# Reading the interface between a minibinder and a transcriptional repressor

The surface this binder covers is a mostly helical patch on a transcriptional repressor from a Syntrophomonadaceae bacterium, where small nonpolar side chains lie among longer polar ones. The binder, a 93-residue minibinder, meets it with a sheet, a helix and nearby loops. All structures and binding outcomes here are computational predictions, unconfirmed by measurement.

Target sequence: MNKETDGKQRTYRNSRQRQAILTVIQNGHSHLSAEDIYEQVRLVYPRISLGTVYRNLDILSEQGRIHRITFADGKSRFEVADDHHHHLICLLCGSIEDLPQCPMDPEMKQYISETGFQPVKHQFEIYGYCNRCQRRDCCPLHDAKQQL

Starting binder sequence: PPPVLAVALERSPEEIVVRLRLFAGGRVETQTVRFPPDASDAEISDRLFDEILRIIRRAGRPVTMIYQAPDDGPDVDFEMITRLFRRVRYALQ

Predicted complex (target, then binder):
Amino acid sequence: MNKETDGKQRTYRNSRQRQAILTVIQNGHSHLSAEDIYEQVRLVYPRISLGTVYRNLDILSEQGRIHRITFADGKSRFEVADDHHHHLICLLCGSIEDLPQCPMDPEMKQYISETGFQPVKHQFEIYGYCNRCQRRDCCPLHDAKQQL
Amino acid sequence: PPPVLAVALERSPEEIVVRLRLFAGGRVETQTVRFPPDASDAEISDRLFDEILRIIRRAGRPVTMIYQAPDDGPDVDFEMITRLFRRVRYALQ
């Protein structure tokens, strides 16, 4: 097997395992340890090593996809670092629409910058009813829409 | 250990096959959902949303969802599955 072909196959395998690791972090219990992640991922990738899990966690952290949190016991935990937490969330069906731009007021952004505070992340979520759910008889907005 | 629901999606010229594997108590329960090969992402995600939500509610305890990308070929479904998982998580809150 030539070096170029071998590198592509390793890249695909690492990417698939890394995607599985990411989905565990996104959808598991908050603040998972590497060992917790390993035990869950090995159900679908039985030959994965703990070392491979750590390597992929380092890659995901370097990519800004997850944050590493170290507790007082010296053990690291992992959470999703989603800097696109600007969402419209439907209360009936749970559909999620991403806002295309940060909704933060430019004046607030400038204020934060002038104080010297270094922001790390923020979240912005609006809860309501999507167009699909608004057409359903069970939508709570029907009375309000009639009055408008 | 908490239950794990693994979602694997395989595309072929004949069909799209989604395997839903619930790992709980040392056992694996498998459900297969099939789609025509030209099914849209919306059709796939809406059907899987209903099936996954039913599985998790029957389990009666929190379930971790994991995506298993196909072994061969490009993975074109990661974003759809990730968005689907987020929808399920919000519906359970």

The binder's fourth strand lies across target Ala20, Thr23, Val24, Asn27, Gln40, Val41 and Val44, and the following loop reaches target Arg16. Its second helix rests against target Gln19, Thr23 and Asn27, while its first two strands cover target Leu43. Each variant is made from, and compared with, the best design so far, called the baseline.

## 1. Phe85 to Met

Binder Phe85, in the second helix, rests against target Thr23 and Asn27. From what the model says, changing it to Met likely has no effect on binding, so the baseline stays.

Met keeps the contact with Asn27 but lets go of Thr23. A long, flexible, nonpolar side chain seems an adequate substitute for the ring.

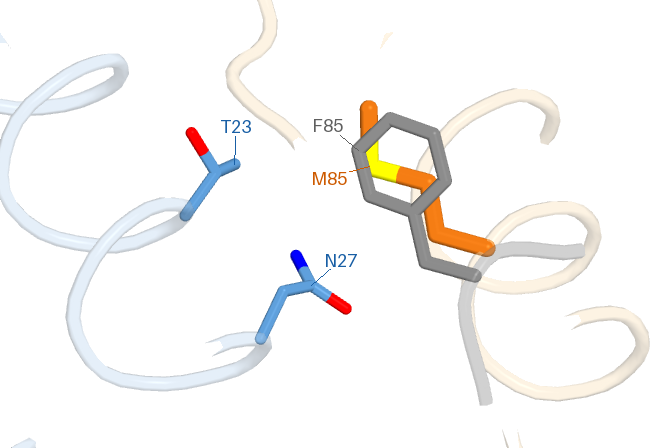
Phe85 to Met, with the old side chain in gray, the new one in orange, and target Thr23 and Asn27 in blue. These views use one predicted model apiece and draw its polar contacts as dashes; the text goes by what most predictions agree on, which may be fewer bonds.

## 2. Ala69 to Leu

Binder Ala69 sits in the loop after the fourth strand, touching target Arg16. Benchmarked against the baseline, the Leu variant ranks lower for predicted binding and is dropped.

Leu still touches Arg16 and also reaches target Gln19. Extra contact need not help: a bulky hydrocarbon may crowd these polar residues or shield them from water without offering hydrogen bonds in return.

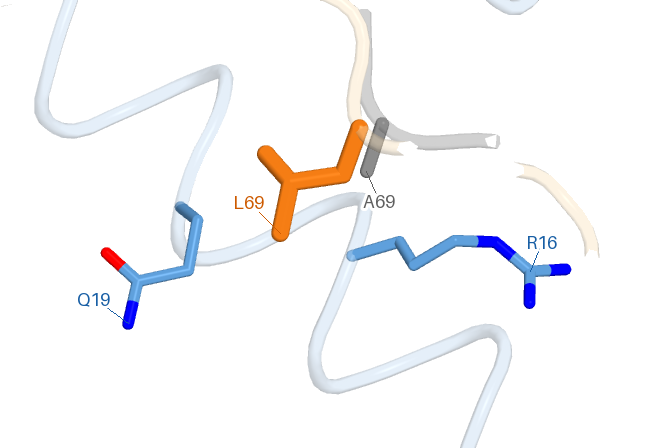
Ala69 to Leu, beside target Arg16 and Gln19.

## 3. Phe78 to Ile and Tyr90 to Phe

Both positions are in the binder's second helix, where Phe78 lies against target Gln19 and Thr23 and Tyr90 has no lasting contact with the target. This variant is predicted to bind less strongly than the baseline, and neither change is kept.

Ile78 reaches Gln19 but not Thr23, and Phe90 stays clear of the target. The shorter reach of Ile is a plausible cause, though the paired changes cannot be separated.

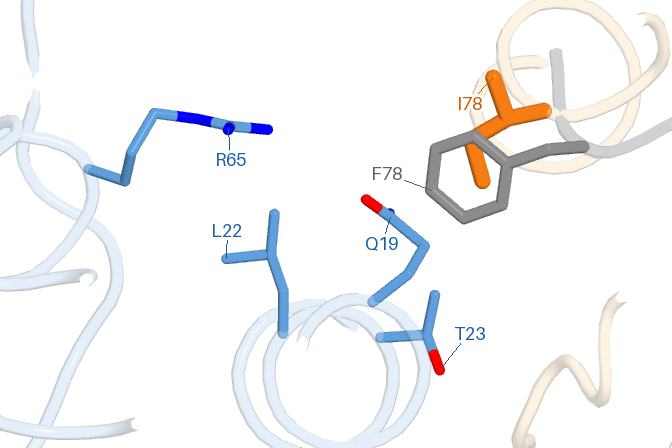
Phe78 to Ile, with target Gln19, Leu22, Thr23 and Arg65.

## 4. Ala6 to Val

Binder Ala6, in the first strand, only grazes target Val44. The Val variant is expected to bind less avidly than the baseline and is set aside.

Val6 settles against Val44, but other contacts shift: binder Ile66 trades target Val41 for Gln40, and binder Phe85 loses target Asn27. Filling this small gap appears to push the surrounding interface out of its better fit.

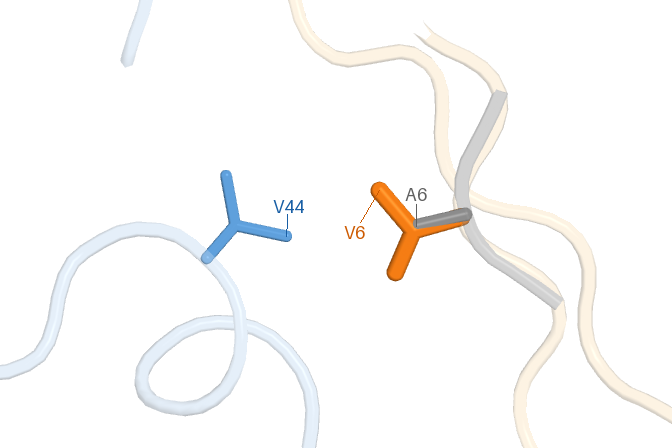
Ala6 to Val, next to target Val44.

## 5. Phe49 to Val and Phe85 to Trp

Binder Phe49, in the first helix, makes no consistent target contact, while Phe85 touches target Thr23 and Asn27. The model suggests that these changes together diminish binding, so both are discarded.

Trp85 touches Asn27 and hydrogen-bonds to its backbone but loses Thr23, and Val49 remains off the interface. Trp may be too bulky, or shrinking Phe49 may loosen the binder's own packing.

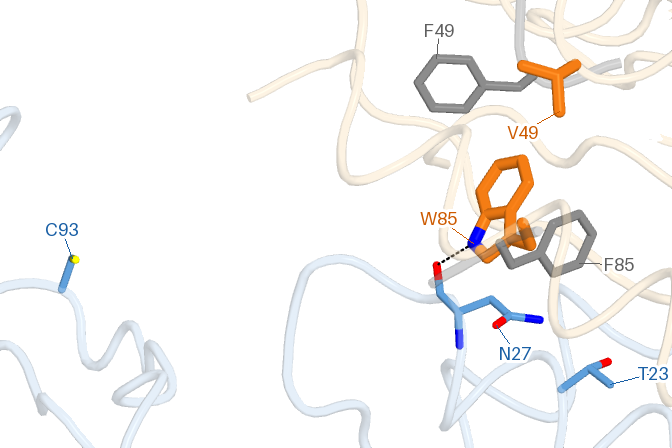
Phe85 to Trp and Phe49 to Val, with target Thr23, Asn27 and Cys93.

## 6. Ala59 to Asn and Thr64 to Asp

Binder Ala59, in the first helix, does not engage the target. Thr64, in the fourth strand, lies against target Val24 and Gln40 and hydrogen-bonds to the latter. The variant ranks below the baseline for computed binding and is not kept.

Asp64 retains its interactions with Gln40 and adds a hydrogen bond to the backbone of target His29, but loses Val24. Asn59 gains no contact. Exchanging a methyl group for a charge beside a nonpolar residue could outweigh the new bond, although Asn59 may also contribute.

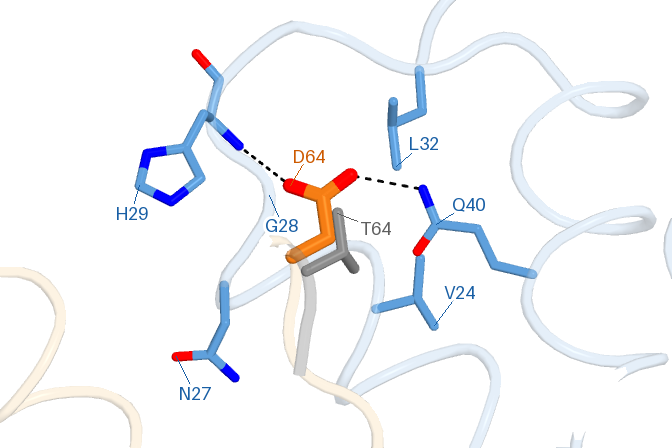
Thr64 to Asp, among target residues including Val24, His29 and Gln40.

## 7. Gln68 to Ile

Binder Gln68, in the fourth strand, leans on target Val44 and hydrogen-bonds to its backbone. Predicted binding for the Ile variant is far weaker than for the baseline, so Gln stays.

The model cannot place this variant on the target reliably, leaving no new contacts to interpret. An Ile side chain cannot form hydrogen bonds, so a reasonable inference is that the Gln amide helps anchor the strand.

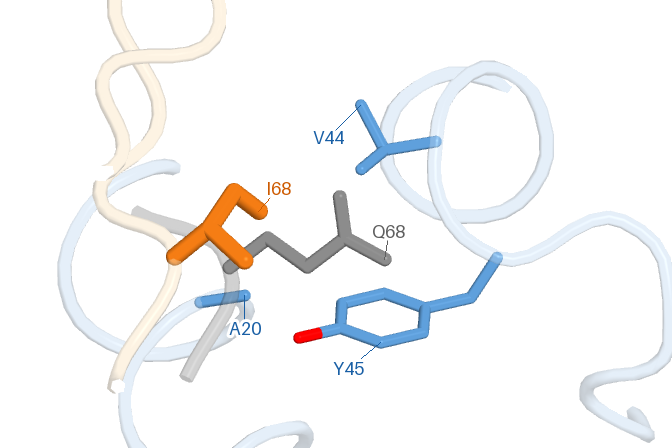
Gln68 to Ile, with target Ala20, Val44 and Tyr45.

## 8. Pro70 to Leu

Binder Pro70, a loop residue, hydrogen-bonds through its backbone to target Arg16. The Leu variant is expected to bind about as well as the baseline, which remains in place.

The backbone bond survives, and binder Phe78 picks up target Leu22. A contact made by the main chain probably leaves some freedom in the choice of side chain.

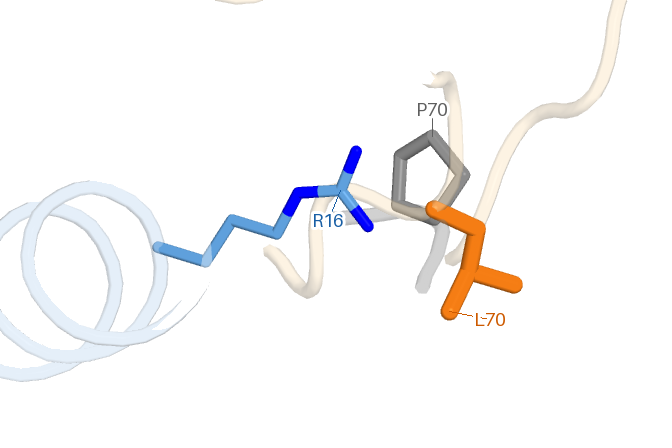
Pro70 to Leu, beside target Arg16.

## 9. Phe85 to Ala

This change removes the ring with which binder Phe85 meets target Thr23 and Asn27. According to the model, it likely diminishes binding, and it is dropped.

Ala85 only brushes Asn27, and binder Met65 loses its contact with that residue, although binder Arg87 gains one with target Gly94. Since Met is tolerated at position 85, the trouble with Ala is probably too little nonpolar bulk.

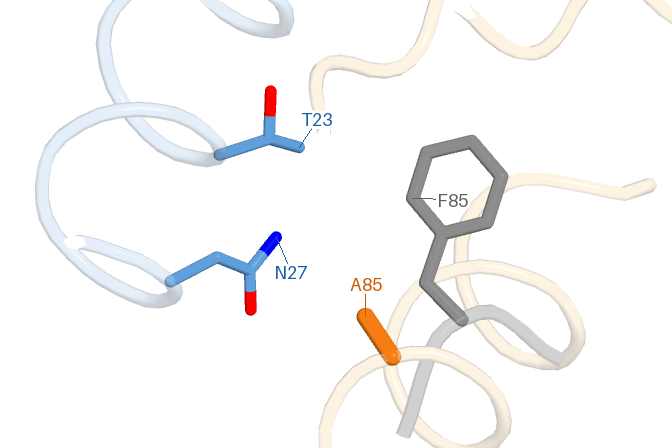
Phe85 to Ala, with target Thr23 and Asn27.

## 10. Phe78 to Ile and Tyr90 to Arg

Binder Phe78, which spans target Gln19 and Thr23, again becomes Ile, while Tyr90, off the interface, now becomes Arg. Against the baseline, the variant ranks lower for predicted binding and is set aside.

Ile78 again keeps only Gln19, and Arg90 finds no stable partner. The same result with different residues at position 90 points toward the lost ring at 78, though that change is never tested alone.

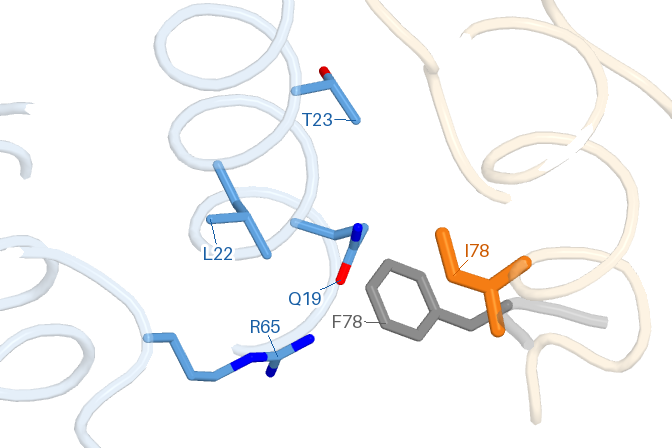
Phe78 to Ile, shown near target Gln19, Leu22, Thr23 and Arg65.

## 11. Pro2 to Leu

Pro2, in the loop at the binder's N-terminus, touches target His29. The Leu variant is modelled as binding as strongly as the baseline and is not carried forward.

Leu touches the same histidine, suggesting that either nonpolar side chain serves at this edge of the interface.

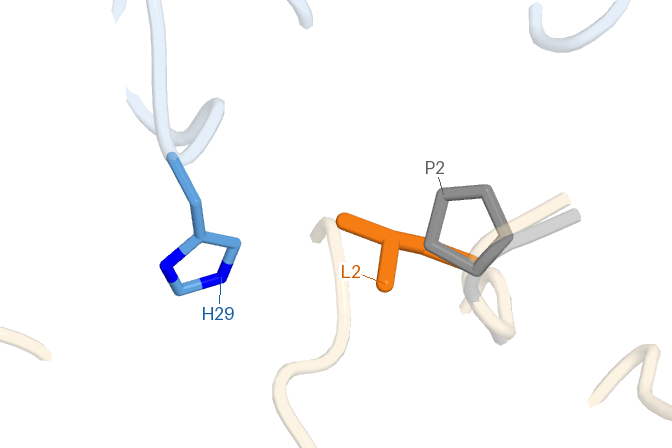
Pro2 to Leu, next to target His29.

## 12. Arg87 to Lys

Binder Arg87, in the second helix, has no persistent target contact. The Lys variant is predicted to bind about as avidly as the baseline, so Arg remains.

Lys preserves the positive charge and touches target Ile96. That contact lies outside the main patch and apparently adds little.

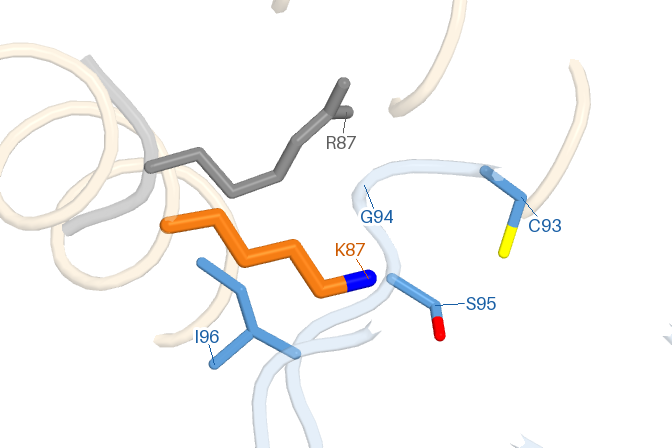
Arg87 to Lys, with target Cys93, Gly94, Ser95 and Ile96.

## 13. Val4 to Ile

Binder Val4, in the first strand, fits against target Gln40 and Leu43. The model indicates that Ile likely weakens binding, and the change is discarded.

Ile4 keeps these partners, but binder Thr64 loses target Val24 and Gln40, hydrogen bond included. Farther away, binder Arg87 meets target Ile96 and binder Tyr90 hydrogen-bonds to target His87. One extra carbon seems to displace the fourth strand, at a cost that the outlying gains do not repay.

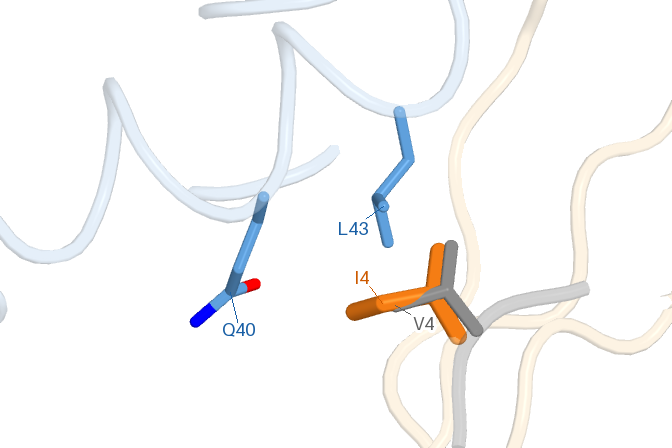
Val4 to Ile, beside target Gln40 and Leu43.

## 14. Arg21 to Pro

Binder Arg21, in the second strand, makes only glancing contact with target Val44. The Pro variant ranks level with the baseline for predicted binding and is not adopted.

Pro21 has no regular contact with the target, so the original touch probably matters little. Proline lacks a backbone NH and often disrupts strands, so this result should not be read as an assurance about folding.

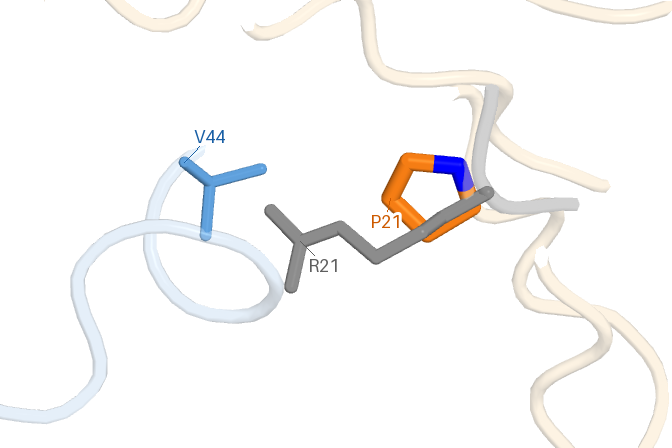
Arg21 to Pro, with target Val44.

## 15. Val76 to Thr

Binder Val76 lies in the second helix, without sustained contact with the target. The Thr variant is computed to bind more strongly than the baseline and becomes the new baseline.

Thr76 does not engage the target either, and binder Phe85 loses target Asn27, so the contacts do not explain the gain. Thr resembles Val in shape but carries a hydroxyl, which might suit the local environment or adjust how the helix sits.

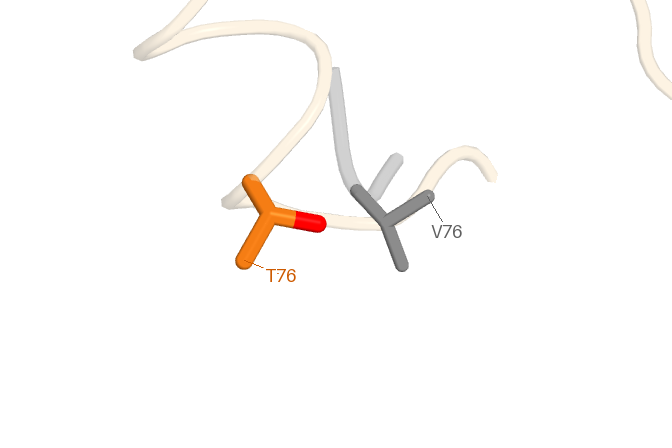
Val76 to Thr, with the old binder laid onto the new pose and no target residue close enough to draw.

## 16. Ala42 to Arg

Binder Ala42, in the first helix, is also off the interface. The Arg variant is expected to bind more avidly than the baseline, and Arg42 is carried forward with Thr76.

Arg42 forms no lasting target contact, so again there is no direct explanation. An effect on helix stability or overall charge is possible but speculative.

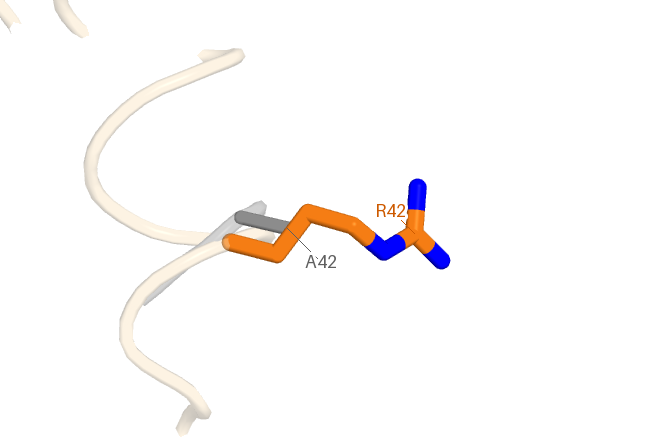
Ala42 to Arg, with no target residue near enough to be shown.

## 17. Thr82 to Tyr and Phe85 to Met

In the binder's second helix, Thr82 just skims target Thr23 and Gln26, while Phe85 now rests only on Thr23. From what the model says, this pair likely enhances binding, and both changes join the baseline.

Tyr82 lies against target Leu22 and Gln26, and its backbone hydrogen-bonds to Gln26. Met85 keeps Thr23. The Tyr ring plausibly covers surface that Thr cannot reach. Met85 alone is neutral in the starting design, but here it may help accommodate Tyr, so the credit belongs to the pair.

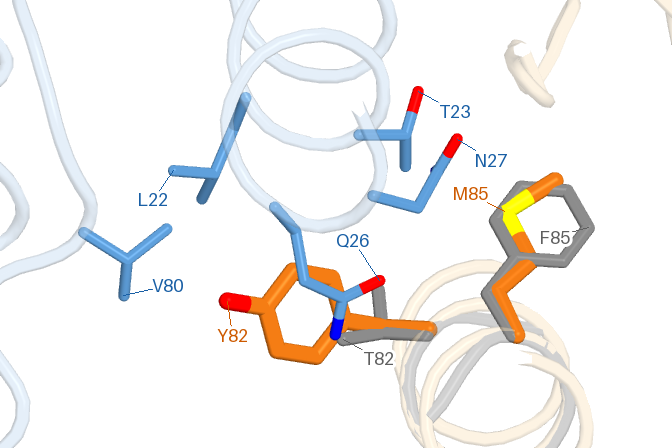
Thr82 to Tyr and Phe85 to Met, with the old binder laid onto the new pose, near target Leu22, Thr23, Gln26, Asn27 and Val80.

## The resulting design

The best design overall combines Ala42 to Arg, Val76 to Thr, Thr82 to Tyr and Phe85 to Met. It ranks far above the start for predicted binding, and its interface is modelled with confidence.

Final binder sequence: PPPVLAVALERSPEEIVVRLRLFAGGRVETQTVRFPPDASDREISDRLFDEILRIIRRAGRPVTMIYQAPDDGPDTDFEMIYRLMRRVRYALQ

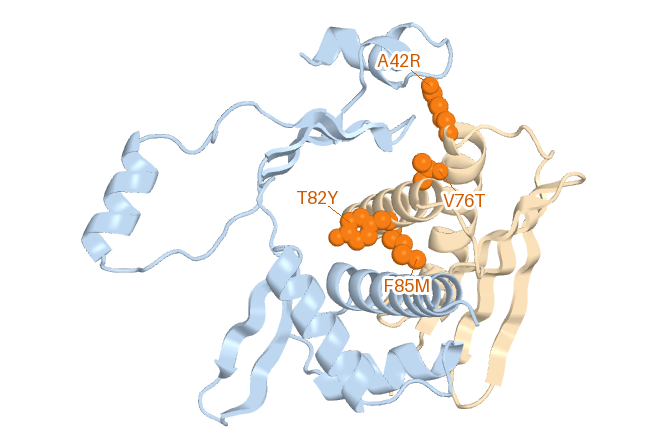
The final complex, with the target in pale blue, the binder in pale orange, and side chains that differ from the start as orange spheres.

## What this target wants from a binder

The predictions favor keeping the binder's fourth strand as the center of the interface. Thr64 offers nonpolar contact to target Val24 and a hydrogen bond to Gln40. Binder Ile66 fills the hydrophobic patch of target Ala20, Val24, Val41 and Val44, and the amide of binder Gln68 bonds to the Val44 backbone. The backbones of binder Met65 and Tyr67 bond to target Asn27 and Thr23, respectively.

Around this strand, they favor a close fit: Val at binder position 4, which joins Phe23 on target Leu43, and small Ala at positions 6 and 69. In the final model, binder Asp71 supplies a negative charge for a salt bridge with target Arg16. Larger side chains suit the second helix, with Phe78 on target Gln19, and Tyr82 paired with Met85 over target Leu22, Thr23 and Gln26. Binder Arg89 bonds to the Gln26 backbone. Thr76 and Arg42 are favored too, for reasons the contacts do not reveal.

The predictions argue most strongly against replacing Gln68 with Ile, and also against added bulk at binder positions 4, 6 and 69 or Ala at 85. Ile78, Asp64 and Trp85 are suspect, although each appears only alongside another change. Above all, they disfavor gaining a new contact at the expense of those the fourth strand already makes.